Researcher: The target is RelE, the mRNA-degrading toxin of a RelBE system from Actinomycetota: MTEGEPYELVLTPPATRALRDKLPEPVAVAVIEFLTTALIGNPQRVGKALRDDLAGIWSARRGTYRVLYRINEAQREVVVLRIEHRRDVYRPF

The starting binder is an antibody Fv: VH: EVQLVQSGAEVKKPGSSVKVSCKASGYTFTDDVIHWVRQAPGQGLEWIGEIDFLYGGTNYNQKFKDRATLTVDKSTSTAYMELSSLRSEDTAVYYCAREGEDYNLYTFLDIWGQGTLVTVSS VL: DIQMTQSPSSVSASVGDRVTITCKASQGISKALAWYQQKPGKSPKLLIYAGNNLYSGVPSRFSDSGSGTDFTLTISSLQPEDFATYFCQQGYSDPWTFGGGTKVEIK

In silico complex, binder last:
């Protein structure tokens, strides 16, 4: 049962580049499906709020990949910041 | 109540293969990463590799890359590790373990299977 | 590969003692270190991860300190159920590697 309207999805340039150029095609297709369904439906349920140096960012787990995003409640949008293999997520923003 | 349940002990001859299973109990694998780690008698722990349940992506310790094969069966929530061309030094307890992740994205092994003893004897 | 050097290899101590185990990484691993306890015939169990984060159900007498290359597991007051072998493990880069272990024996 959905408790509200789905969020609007916003992709940053790094996220768009990852989907277009960096992820294996089957992974990119599956991630797009996740972004456009589960993520915008309930971004607080499908991911976790990060802490410390990453406070204000959320992470959703898709196998060995992580979708990093912000939730803008005022605009009711999910802003996807990065989509990366988990070994690469230690990079600073 | 969340557990990883592994297949039973095996006795194998040199040159053969073994396939160890690791099944989720108390929940269903969907996007987990499962690691395989072994421990020879009286020895430390050695990482074999990992497999993601969602996409089937693998990553191997280079030491095992030519002999180890990690697979998953989503329909049964089961991960498998196959080790071929067995030698006596492959005698060990083989563990599966689930990757946990903290709120700073550091990873670790939070749930371990009970272990599967594989004995390779001539 | 990142080598994890753990010391001592064994320690014998009495109930109530403070026990300190060290783990050194051959290169910086930030806070990507975990500690495991393994009792004879059992699988390892996670104690501490990513700095001083106690896993669920782990008693507060266990603590971790360190970052980068040098890490210390401390048991502030050793209990009879704490005799076991302890392993550190780095999860910073592949392959994941473990320390050689420290066997804690209770007199």
């Amino acid at each position: 049962m959905t408790e509200g309207e789905p969020y609007e999805l916003v992709l940053t340039p790094p996220a768009t580049r990852a989907l277009r150029d960096k992820l294996p095609e089957p992974v990119a297709v599956a991630v797009i499906e996740f972004l456009t369904t589960a993520l915008i439906g309930n971004p607080q349920r499908v991911g976790k709020a990060l802490r410390d140096d990453l406070a204000g960012i959320w992470s959703a787990r898709r196998g060995t990949y992580r979708v990093l995003y912000r939730i803008n409640e005022a605009q009711r949008e999910v802003v996807v910041l990065r989509i990366e293999h988990r070994r690469d997520v230690y990079r600073p923003f | 109540e969340v557990q990883l349940v592994q297949s039973g002990a095996e006795v194998k001859k040199p040159g053969s293969s073994v396939k160890v299973s690791c099944k989720a109990s108390g929940y269903t694998f969907t996007d987990d990463v499962i690691h395989w780690v072994r421990q020879a008698p009286g020895q430390g722990l050695e990482w074999i590799g990992e497999i993601d349940f969602l996409y089937g992506g693998t990553n191997y310790n280079q030491k095992f890359k030519d002999r180890a094969t990690l697979t998953v069966d989503k329909s049964t929530s089961t991960a498998y590790m196959e080790l071929s061309s067995l030698r006596s030094e492959d005698t060990a307890v083989y563990y599966c373990a689930r990757e946990g992740e903290d709120y700073n994205l550091y990873t670790f092994l939070d749930i371990w299977g009970q272990g599967t003893l594989v004995t390779v004897s001539s | 590969d990142i080598q994890m050097t753990q010391s001592p290899s064994s320690v014998s101590a009495s109930v109530g003692d403070r026990v300190t185990i060290t783990c050194k990484a051959s290169q910086g691993i930030s806070k990507a270190l975990a500690w495991y306890q393994q009792k004879p015939g059992k699988s390892p169990k996670l104690l501490i991860y990513a700095g001083n984060n106690l896993y669920s159900g782990v008693p507060s007498r266990f603590s971790d300190s360190g970052s980068g290359t040098d890490f210390t597991l401390t048991i502030s007051s050793l209990q009879p159920e704490d005799f076991a072998t302890y392993f550190c493990q780095q999860g910073y880069s592949d392959p994941w590697t473990f320390g050689g272990g420290t066997k804690v024996e209770i007199k």

Where does it sit?

Modeller: Every structure and outcome here is a prediction, with nothing measured. Numbering is sequential along each chain; binder residues carry VH or VL, and all others are the target's.

The site is rich in positive charge. VH Asp32, VH Glu50, VH Glu99, VH Glu101 and VL Asp94 form salt bridges across Lys48, Arg61, Arg66, Arg86 and Arg87. CDR-H2 covers the Gly63–Thr64 loop and reaches helical Val27 and Ala30, while VH Leu105 lies against the target's Leu50, Leu54 and Val89.

Researcher: What does VH Y55W do in CDR-H2?

Modeller: It is expected to make little difference, so the starting design remains the incumbent, our best so far. Tyrosine rests against Val27, Ala30 and Arg62; tryptophan keeps Val27 and trades the others for Tyr65. VH Asp52 also gains a hydrogen bond to the Thr64 backbone. Either ring seems to suit this patch.

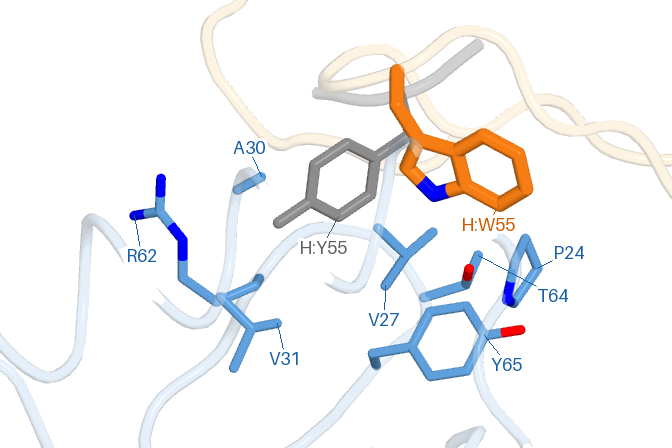
VH Y55W is shown with the old side chain gray, the new one orange, and target residues including Val27, Ala30, Arg62 and Tyr65 blue. Here and below, any dashes link polar atoms that lie close in one sampled model; only those that persist from model to model count as bonds in the text.

Researcher: And VH V33L/L105F, in CDR-H1 and CDR-H3?

Modeller: This pair is expected to hurt and is dropped. VH Leu33 extends beyond Thr64 to Arg61, Gly63 and Arg86, and VH Phe105 exchanges target Leu54 for Ser59, Arg66, Leu68 and a hydrogen bond to Tyr90. However, VH Tyr103 loses its Lys48 contact and its backbone bond with Arg51. The added bulk may displace CDR-H3, though neither mutation is tested alone.

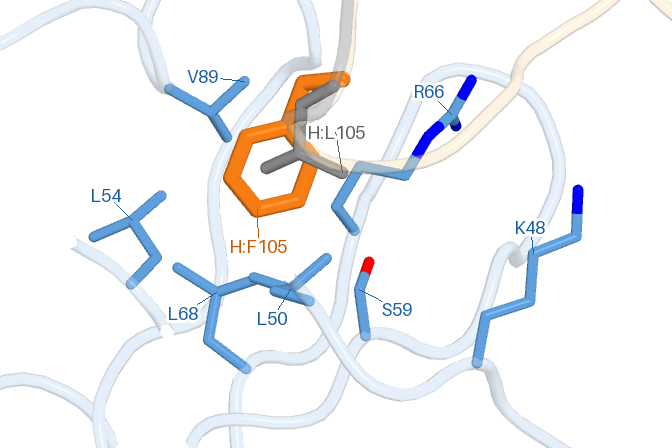
VH L105F appears with target Leu50, Leu54, Leu68 and Val89.

Researcher: How does VH E50Y fare in CDR-H2?

Modeller: It is expected to help, and becomes the incumbent. Glutamate's salt bridges with Arg86 and Arg87 give way to a tyrosine that lies against Thr64 and Arg86 and hydrogen-bonds to His85. VH Asp52 again picks up the Thr64 backbone. Even beside arginines, a well-fitted polar ring can apparently outweigh an opposite charge.

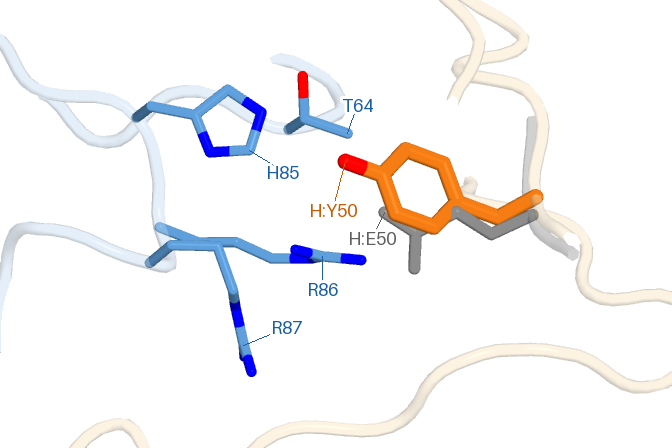
VH E50Y is drawn beside target Thr64, His85, Arg86 and Arg87.

Researcher: What about VH Y55V/VL D94E, which brings in CDR-L3?

Modeller: Together they are expected to hurt badly, so the incumbent stands. Valine reaches Pro26 and Val27, giving up the ring's contacts with Ala30, Arg62 and Tyr65. Either acid at VL 94 only grazes Arg87. VH Asp31 gains a salt bridge to Arg62, but VH Glu101 loses those to Lys48 and Arg66. The missing ring is a plausible cause, although this trial cannot isolate it.

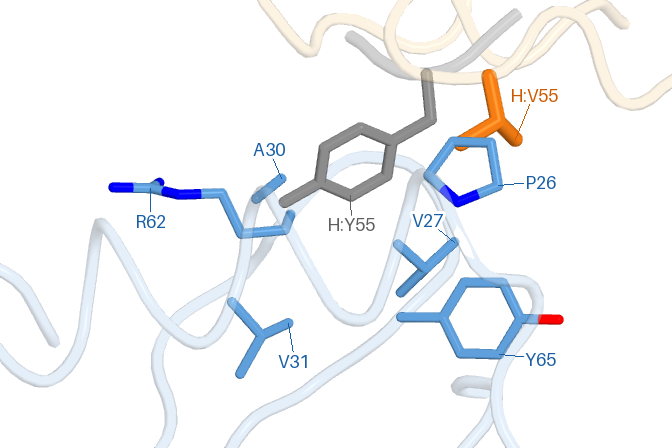
VH Y55V is shown with target Pro26, Val27, Ala30, Arg62 and Tyr65.

Researcher: What happens with VH D52Y in CDR-H2?

Modeller: That is expected to hurt severely and is rejected. The aspartate fits against Gly63 and Thr64, hydrogen-bonding to the threonine's backbone and side chain. The tyrosine variant cannot be placed reliably, perhaps because this snug polar spot has no room for a ring.

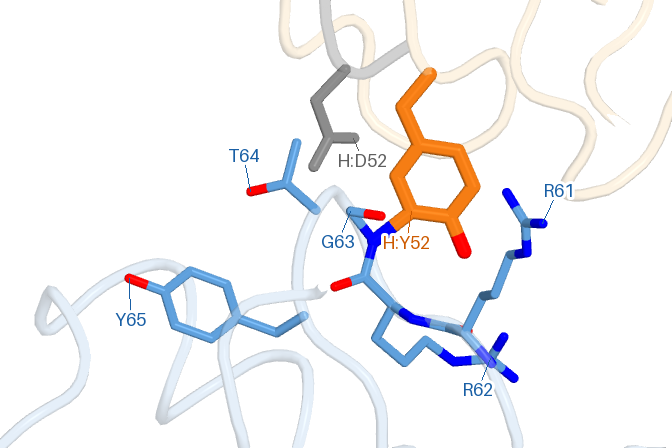
VH D52Y appears beside the target stretch from Arg61 to Tyr65.

Researcher: And VH D31Y in CDR-H1?

Modeller: The expected effect is neutral, and aspartate stays. Tyrosine keeps the backbone bond with Gly63, loses the one to Arg61 and leans on Arg62. VH Glu101 gains a salt bridge to Arg61, while VH Asn104 loses its close fit against target Asp52. These changes may cancel.

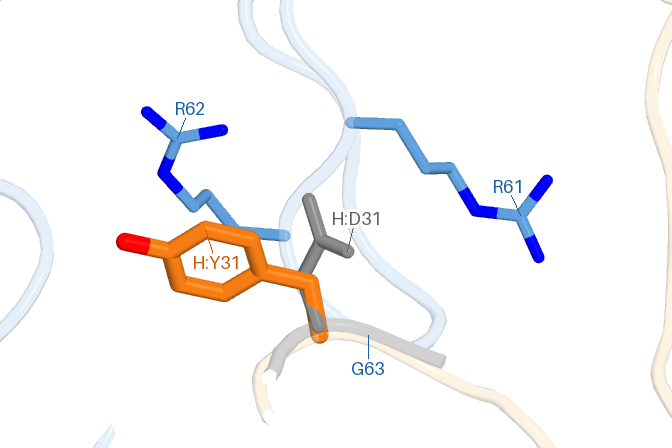
VH D31Y is drawn with target Arg61, Arg62 and Gly63.

Researcher: How about VH V33Y/N104E, in CDR-H1 and CDR-H3?

Modeller: The combination is expected to hurt greatly and is discarded. In the incumbent, VH Val33 touches Gly63 and Thr64, and VH Asn104 hydrogen-bonds to target Asp52. The variant's placement is uncertain. Tyrosine could crowd the loop, glutamate could repel the target's aspartate, or both.

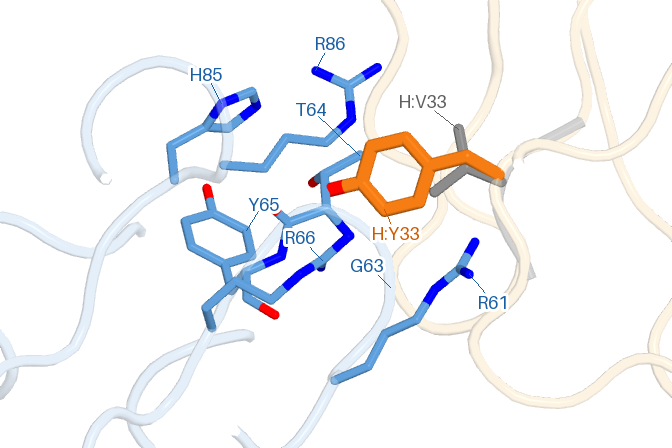
VH V33Y is laid onto the earlier design's pose, near target Gly63, Thr64 and Arg86.

Researcher: What of VH E99L/VL Y92S, in the two CDR3 loops?

Modeller: These are expected to hurt heavily, and neither is kept. VH Glu99 pairs with Arg86 and bonds to Arg61 through its backbone, while VL Tyr92 rests on Tyr90. No dependable pose emerges for the variant. Lost charge pairing and lost aromatic contact are both possible explanations.

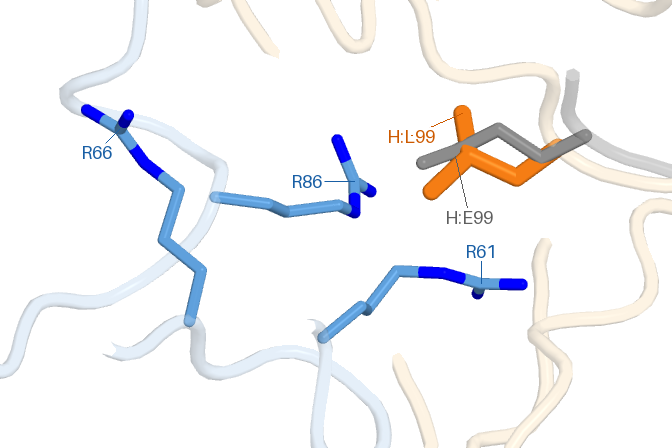
VH E99L is shown among target Arg61, Arg66 and Arg86.

Researcher: And VH Y50Q/D52H, both in CDR-H2?

Modeller: The incumbent holds, as this is expected to hurt a great deal. It replaces both the ring that reaches His85 and Arg86 and the aspartate that grips Thr64. The variant has no trustworthy pose, so its contacts cannot tell us which loss matters more.

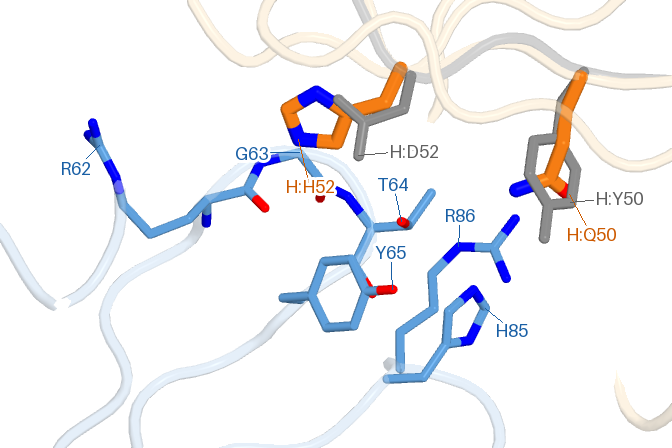
VH Y50Q/D52H is superimposed on the earlier design's pose, with target Gly63, Thr64, His85 and Arg86.

Researcher: What does VH V33I/Y55F do?

Modeller: It is expected to help, and both mutations enter the incumbent. Isoleucine meets Gly63 and Thr64 as valine does, and phenylalanine keeps Val27, Ala30, Arg62 and Tyr65. Those unchanged partners do not explain the gain. An extra carbon or a removed hydroxyl might refine the nonpolar fit, but neither can be credited separately.

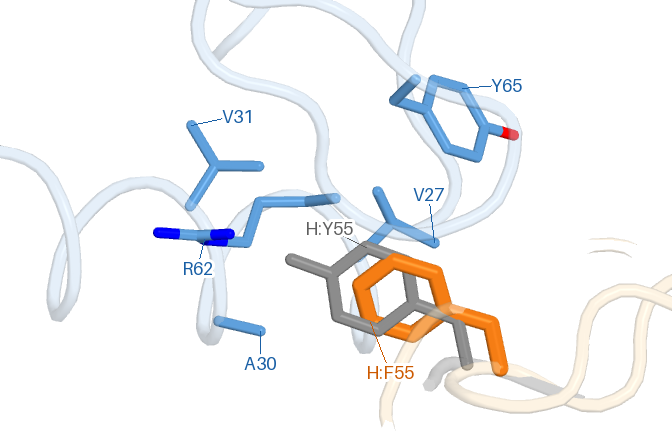
VH Y55F appears with target Val27, Ala30, Arg62 and Tyr65.

Researcher: From there, how does VH F55M/VL G91V fare, in CDR-H2 and CDR-L3?

Modeller: Expected to hurt sharply, it is set aside. Methionine retains Val27 and Arg62 but loses Ala30 and Tyr65. VL Val91 presses on Tyr90, which glycine only brushes, and VH Glu101 loses some contact with Lys48 and Arg66. This fits a preference for a ring at VH 55, though the valine may contribute.

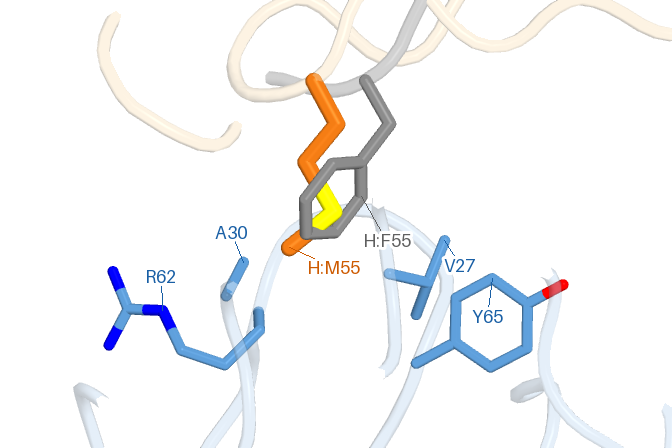
VH F55M is drawn against target Val27, Ala30, Arg62 and Tyr65.

Researcher: And VH G100N in CDR-H3?

Modeller: No real change is expected, so glycine remains. Neither residue touches the target consistently, which may explain the tolerance. Neighbouring VH Glu101 shifts its packing from Arg66 to Lys48.

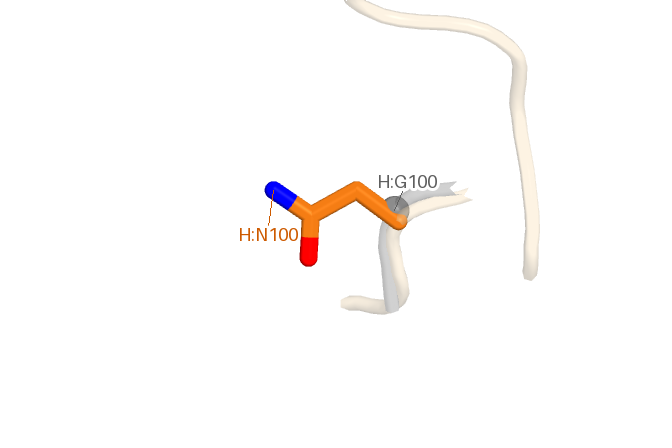
VH G100N is shown with no target residue near enough to draw.

Researcher: What about VL G91S/P95S in CDR-L3?

Modeller: This pair is expected to help and is carried forward. Where glycine skims Tyr90, VL Ser91 makes a backbone hydrogen bond to Arg87. VL 95 has no lasting target contact as proline or serine. Replacing glycine and proline alters a loop's preferred shapes, so either mutation could help position that bond.

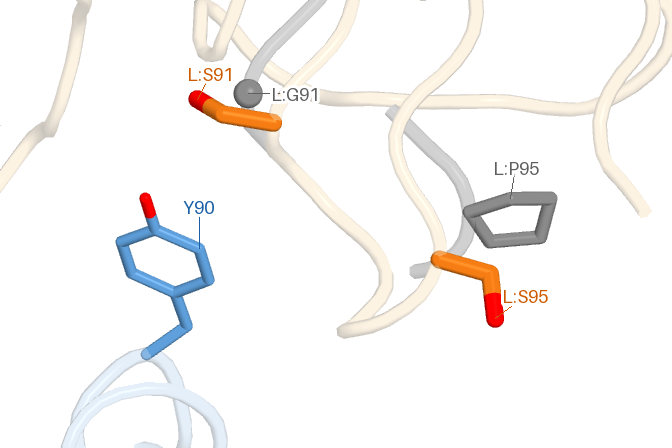
VL G91S/P95S appears with target Tyr90.

Researcher: How does VH D31Y/VL A32F do, in the two CDR1 loops?

Modeller: It is expected to hurt markedly and is not adopted. In this incumbent, VH Asp31 has a salt bridge with Arg61, which tyrosine abandons for contact and a hydrogen bond with Arg62. VL Phe32 settles against Tyr90, which alanine hardly reaches, while VH Tyr50 loses its His85 bond. VH D31Y alone is neutral in the earlier background, so the cost may come from the phenylalanine, or from the aspartate now mattering more.

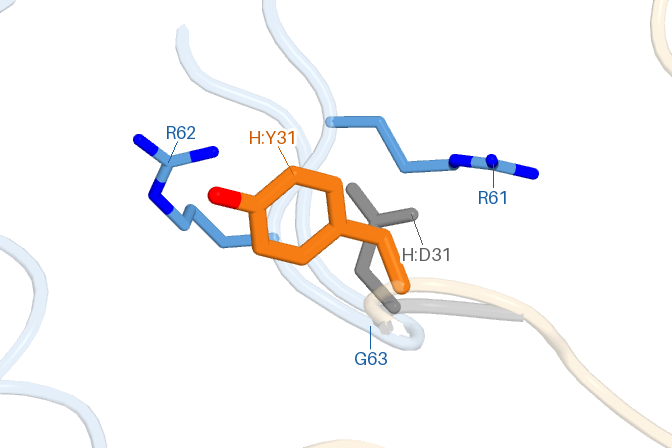
VH D31Y is shown beside target Arg61, Arg62 and Gly63.

Researcher: And VL A32L/D94G?

Modeller: These mutations are expected to hurt badly, leaving the incumbent in place. Leucine loses even alanine's faint touch on Tyr90. Glycine removes the salt bridge VL Asp94 now makes with Arg86, and most of its contact with Arg87. VH Tyr50 also loses Thr64 and His85, and VH Thr107 its bond to Arg87, suggesting that this whole region loosens.

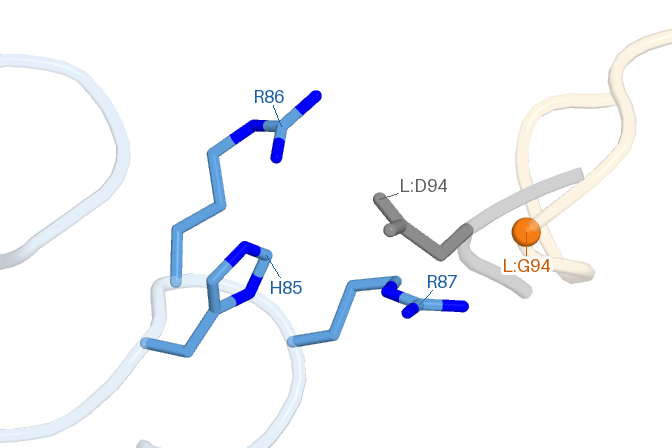
VL D94G is drawn with target His85, Arg86 and Arg87.

Researcher: Which design is best overall?

Modeller: The one carrying VH V33I/E50Y/Y55F and VL G91S/P95S, predicted to be far better than the start: VH: EVQLVQSGAEVKKPGSSVKVSCKASGYTFTDDIIHWVRQAPGQGLEWIGYIDFLFGGTNYNQKFKDRATLTVDKSTSTAYMELSSLRSEDTAVYYCAREGEDYNLYTFLDIWGQGTLVTVSS VL: DIQMTQSPSSVSASVGDRVTITCKASQGISKALAWYQQKPGKSPKLLIYAGNNLYSGVPSRFSDSGSGTDFTLTISSLQPEDFATYFCQQSYSDSWTFGGGTKVEIK

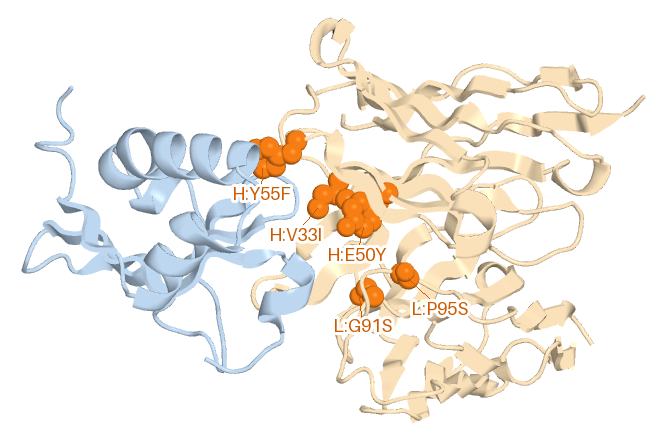
The final complex shows the target in pale blue, the binder in pale orange and the side chains that differ from the start as orange spheres.

Researcher: So what does this target want from a binder?

Modeller: The predictions favor acids facing its basic residues: VH Asp31 at Arg61, VH Glu101 at Lys48 and Arg66, and VH Glu99 and VL Asp94 at Arg86. VH 50 is the exception, where tyrosine outdoes glutamate.

Against Gly63 and Thr64, they favor a small hydrogen-bonding aspartate at VH 52 and a beta-branched residue such as isoleucine at VH 33. The patch around Val27 and Tyr65 suits an aromatic at VH 55. The best design also keeps VH Tyr103 and VH Asn104 bonded to the target's Arg51–Asp52 loop, VH Leu105 on its hydrophobic patch, VH Tyr106 and VL Tyr92 against Tyr90, and the VL Ser91 backbone on Arg87.

The predictions argue against a ring at VH 52. With less certainty, because the mutations come in pairs, they also disfavor losing the ring at VH 55, removing the acids near Arg86, placing an acid opposite target Asp52, and adding bulk at VL 32 or VH 105, where new contacts come with losses elsewhere.